The target is a GIY-YIG nuclease family protein from Bacteroidota.

Target sequence: MKTKKELKDQYKQMEFPMGVFQVKCTVNEKVLVDNSVDIESKWNRHRMELKFGNHKNKDLQSDWNNYGEDKFVVETLSVLKKSEEENVNYNKELKALQNLIIEERKIENTY

Starting nanobody, numbered sequentially along the chain: DVQLQASGGGSVQAGGSLRLSCVASQNIQSFVILGWYRQVPGSQRERVALIVRGRTQYAGSVEGRFTISRDNAKNSIYLQMNNLKPEDSAVYYCRAFDDKTYWGQGTQVTVSS

All structures and binding effects here are computed by a model, not measured.

## Variant 1: V32W/F97A

What happens if the binder gains an aromatic ring in CDR1 and gives one up in CDR3, through V32W/F97A?

Result: Predicted binding is reduced, and the starting design remains the running best. V32 originally rests against target K92, E93 and A96, and F97 against target A96, N99 and L100. The variant cannot be placed reliably, so crowding by tryptophan and the loss of phenylalanine's packing both remain possible causes.

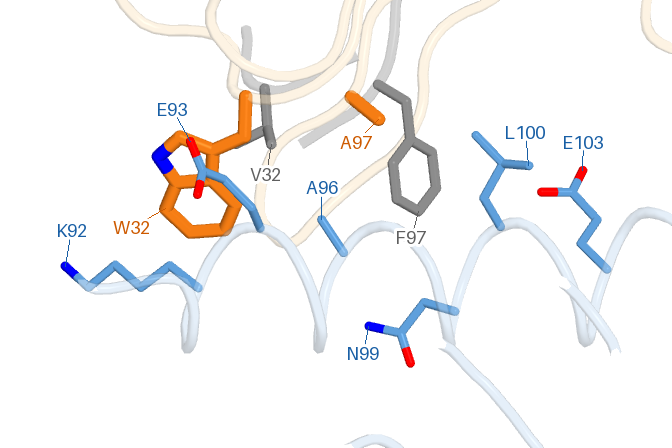
V32W/F97A beside target K92, E93, A96, N99 and L100, with old side chains gray, new ones orange and target residues blue. Each close-up shows one of several predicted models, with close polar atoms joined by dashes; the text follows the consensus of the predictions, so the two can differ.

## Variant 2: R55V

How does R55V, which puts a small nonpolar side chain in CDR2, compare with the start?

Result: The swap is predicted to be neutral and is not kept. Arginine forms a salt bridge with target E93, hydrogen-bonds to the K81 backbone and lies against Y90. Valine instead meets target L80, a nonpolar contact that may offset those losses.

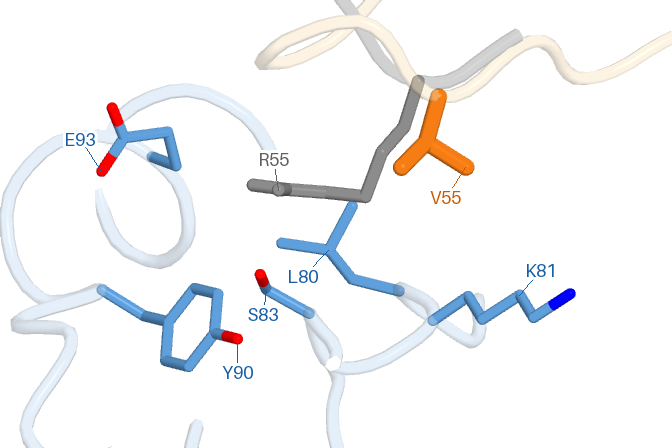
R55V with target L80, K81, Y90 and E93.

## Variant 3: I33V/R55E

What if I33V/R55E shortens a CDR1 side chain and reverses a CDR2 charge?

Result: This variant is expected to be a much weaker binder and is dropped. It has no dependable pose. Glutamate may repel target E93, the arginine's former partner, while valine may cover less of target A96, L97 and L100 than I33 does. The two effects cannot be separated here.

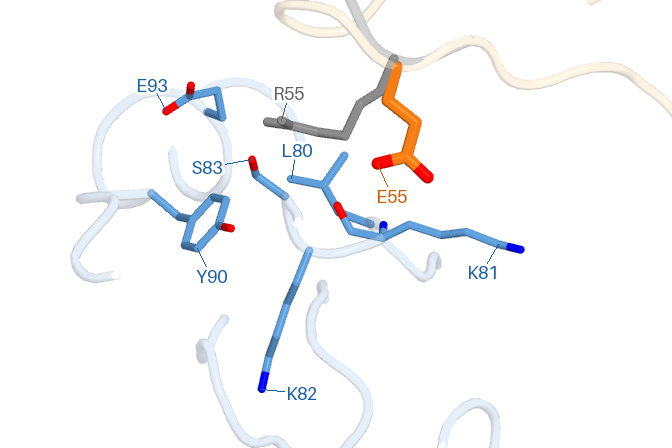
R55E laid onto the earlier design's pose, near target L80, K81, Y90 and E93.

## Variant 4: I33L

Does moving a side-chain branch in CDR1, with I33L, matter?

Result: Predicted binding is essentially unchanged, so I33 stays. Leucine still touches target A96 and L100 but misses L97. Elsewhere, binder R55 loses its polar links while binder Q44 and R53 gain packing, and these shifts may roughly cancel.

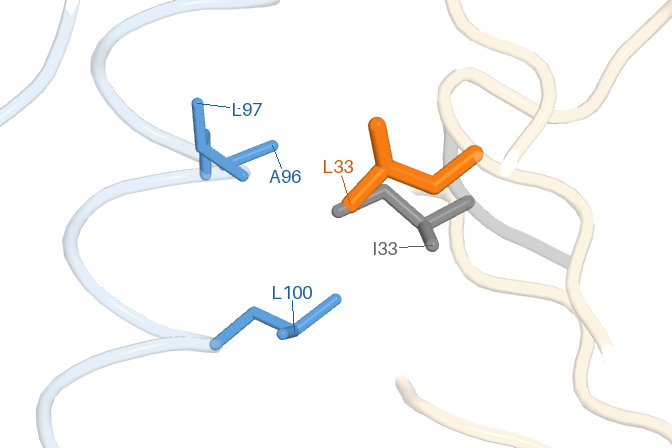
I33L facing target A96, L97 and L100.

## Variant 5: I33M

How does a flexible, unbranched side chain fare there, with I33M?

Result: The modelled interface is about as good as before, and the swap is set aside. Methionine keeps target A96 and L97 but lets go of L100. This helical patch seems to accept several nonpolar shapes of similar size.

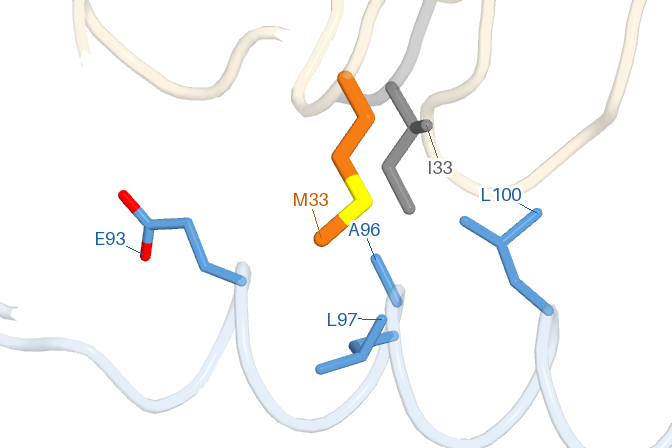
I33M near target E93, A96, L97 and L100.

## Variant 6: R95Y

What follows when R95Y replaces a positive charge in CDR3 with an aromatic ring?

Result: The swap is predicted to be deleterious and is discarded. R95 lies against target L100 and forms salt bridges with E103 and E104. With tyrosine, the binder's placement is uncertain. The rigid ring may fit poorly while offering nothing to replace those bridges.

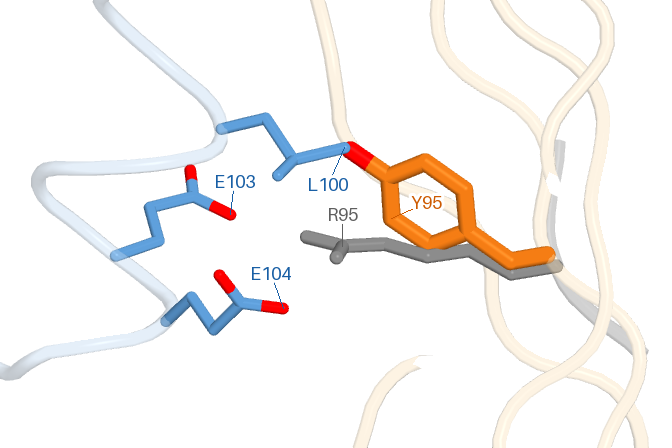
R95Y beside target L100, E103 and E104.

## Variant 7: V32Y

What does a larger CDR1 side chain do on its own, as in V32Y?

Result: Predicted binding stays about level, and V32 is retained. Tyrosine keeps valine's contacts with target K92 and A96 but loses E93. There appears to be room for a ring, though it finds no new partner.

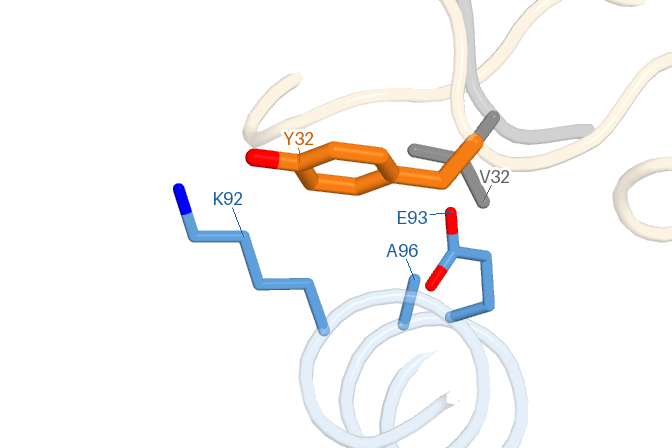
V32Y with target K92, E93 and A96.

## Variant 8: I33Q

How does the design respond when I33Q brings an amide into CDR1?

Result: The modelled interface deteriorates sharply, and the swap is rejected. No trustworthy pose emerges, but isoleucine's partners, target A96, L97 and L100, are all nonpolar. Since the similarly sized methionine is tolerated, the likely cost is burying a polar group without hydrogen-bond partners.

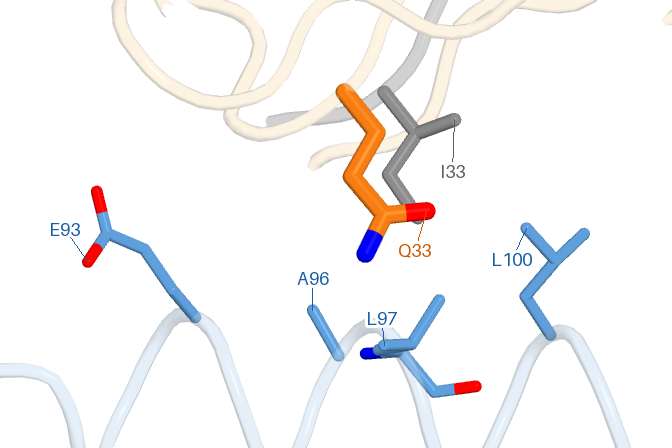
I33Q beside target E93, A96, L97 and L100.

## Variant 9: G54T/R55I

What comes of placing two branched residues side by side in CDR2, with G54T/R55I?

Result: Predicted binding is improved, and this becomes the running best. I55 gives up arginine's salt bridge and hydrogen bond, and settles against L80, K81 and Y90 of the target. T54, like the glycine before it, makes no lasting contact, though it may stiffen the loop. Isoleucine reaches more of the target than valine did, which may help, but neither swap can be credited alone.

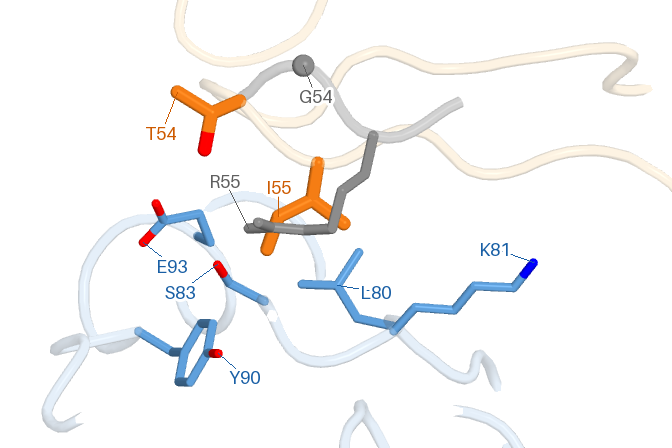
G54T/R55I near target L80, K81, Y90 and E93.

## Variant 10: R53Y

On this new background, what is the effect of R53Y in CDR2?

Result: The swap is predicted to be neutral, so R53 stays. Arginine pairs with target E93 but also sits near the positive K92. Tyrosine lies against both and against target A96. Removing an attraction and a repulsion together may leave little net change.

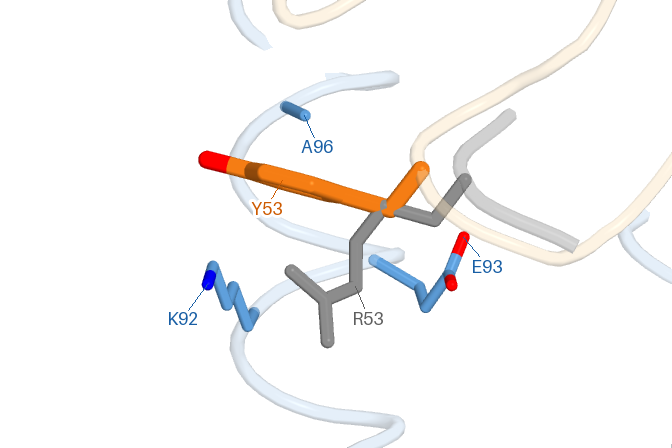
R53Y facing target K92, E93 and A96.

## Variant 11: V52L

Does lengthening a CDR2 side chain by one carbon, with V52L, make a difference?

Result: The variant is expected to be a stronger binder and takes over as the running best. Valine touches target L80 and E93, whereas leucine touches only E93. However, the backbones of binder R53 and T54 now hydrogen-bond to target E93, and binder R47 bonds to target S78. Some contacts go, including R53's salt bridge, so the gain may come from the loop seating differently around E93.

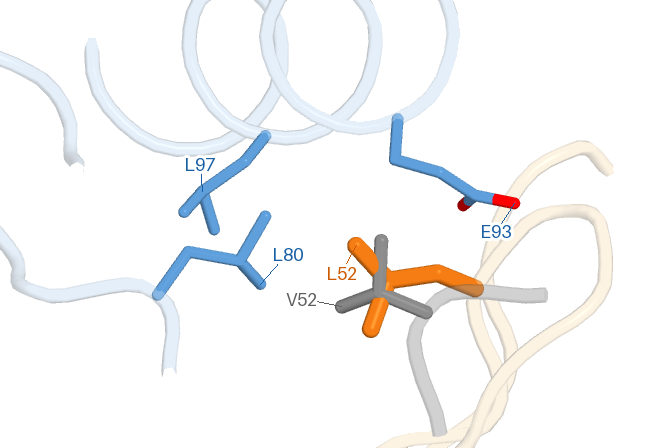
V52L with target L80, E93 and L97.

## Variant 12: I33V/L50I

How do two conservative swaps across CDR1 and CDR2, I33V/L50I, add up?

Result: Predicted binding is about the same, and neither is carried forward. Valine only grazes target A96 and L100, where I33 makes fuller contact. Position 50 skims target L97 and L100 with either side chain. Binder L52 picks up target A96 and L97, perhaps compensating for the shorter valine.

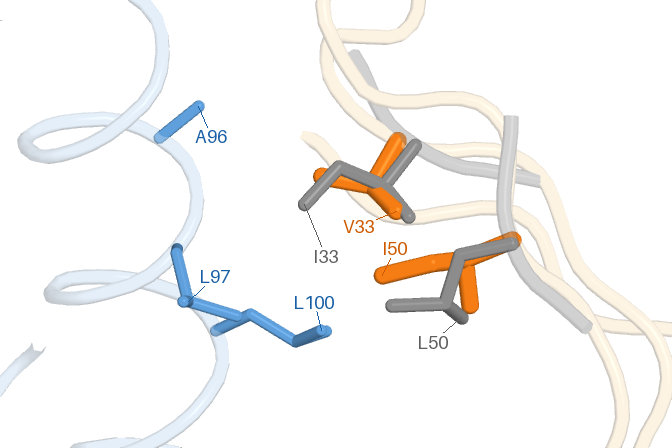
I33V/L50I beside target A96, L97 and L100.

## Variant 13: T54K

What if T54K adds a long, positive side chain to CDR2?

Result: The modelled interface holds roughly steady, and T54 remains. The backbone hydrogen bond to target E93 survives, while threonine's side-chain bond to it is exchanged for contact with target V88. That looks like an even trade.

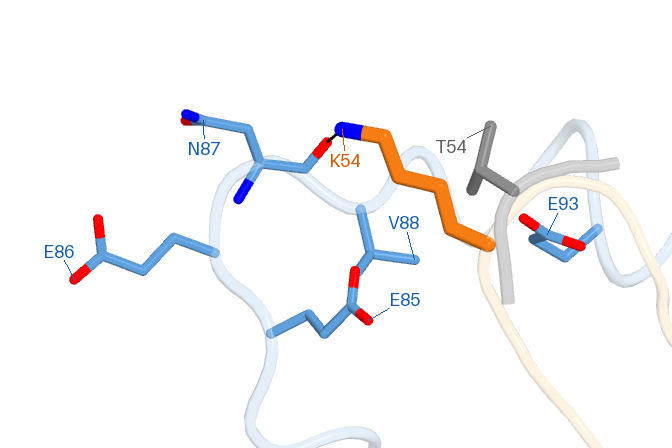
T54K near target E85, V88 and E93.

## Variant 14: T54R/F97T

How does arginine at that position fare alongside a smaller CDR3 residue, in T54R/F97T?

Result: A weaker binder is expected, so the running best stands. R54 keeps the backbone bond to target E93 and gains a salt bridge with E85. T97 has no lasting contact, whereas F97 covers target N99, L100 and E103. That loss plausibly outweighs the new bridge, although the pair does not isolate it.

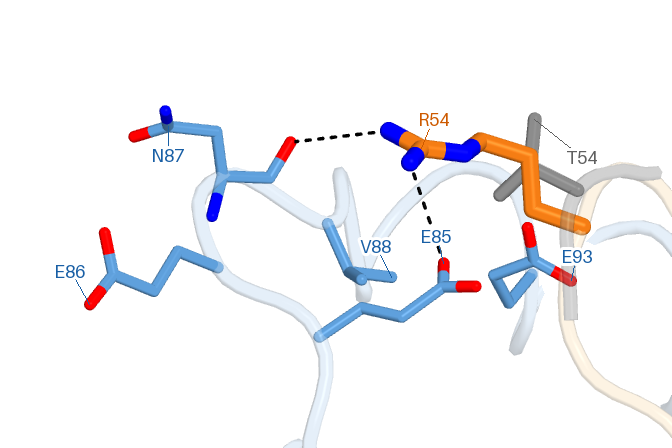
T54R with target E85, V88 and E93.

## Variant 15: R95L/T101S

What happens when R95L/T101S removes a charge and a methyl group from CDR3?

Result: The modelled interface improves, and both swaps join the running best. L95 loses arginine's salt bridges to target E103 and E104 and only brushes L100. S101 preserves threonine's hydrogen bond to target E103, and binder L50 now presses against target L100. Closer nonpolar packing may contribute, but the contacts do not fully explain the gain or show which swap supplies it.

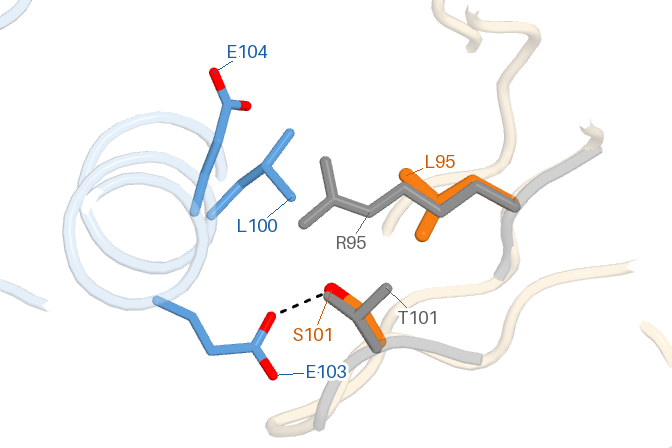
R95L/T101S facing target L100, E103 and E104.

## Variant 16: F97R

What does exchanging a CDR3 ring for a positive charge do, with F97R?

Result: Predicted binding is reduced, and F97 stays. Phenylalanine lies across target N99, L100 and E103. Arginine keeps L100 and forms a salt bridge with E103 but loses N99, and several CDR2 contacts shift. A broad nonpolar face seems to suit this stretch of helix better than a charge pair.

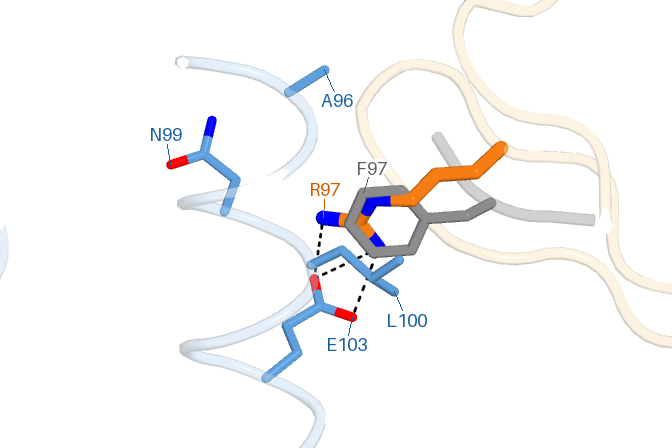
F97R beside target A96, N99, L100 and E103.

## What this target wants

The overall best design carries V52L/G54T/R55I/R95L/T101S. It has a confidently modelled interface and is expected to be a much stronger binder than the start.

Final sequence: DVQLQASGGGSVQAGGSLRLSCVASQNIQSFVILGWYRQVPGSQRERVALILRTITQYAGSVEGRFTISRDNAKNSIYLQMNNLKPEDSAVYYCLAFDDKSYWGQGTQVTVSS

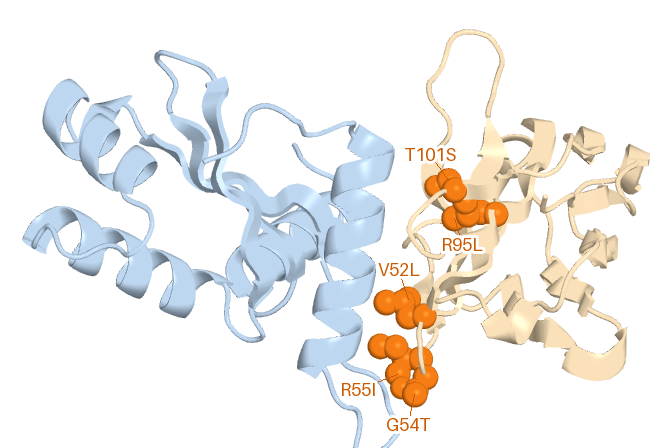
The whole final complex, with the target pale blue, the binder pale orange and side chains that differ from the start as orange spheres.

The predictions favor nonpolar cover for the target helix around A96 and L100, supplied by binder I33, L50 and F97. Position 33 accepts several aliphatic side chains, while position 97 does best with phenylalanine among those tried.

In CDR2, they favor leucine at 52 and the T54/I55 pair. The backbones at 53 and 54 hydrogen-bond to target E93, and I55 rests against target loop residues L80, S83 and V88. The side chains at 53 and 54 allow some variation.

Polar contacts complete the modelled site. Binder Y37 and R47 engage target E104, binder S101 bonds to target E103, and binder Q57 and E63 meet target K81. Of these binder positions, only 101 is varied.

The predictions argue against glutamine at 33, tyrosine at 95 and removing the ring at 97. An acid at 55 is also suspect, though seen only in a pair. Salt bridges alone are a poor guide here: every predicted improvement gives up at least one, and both variants that add one fare worse.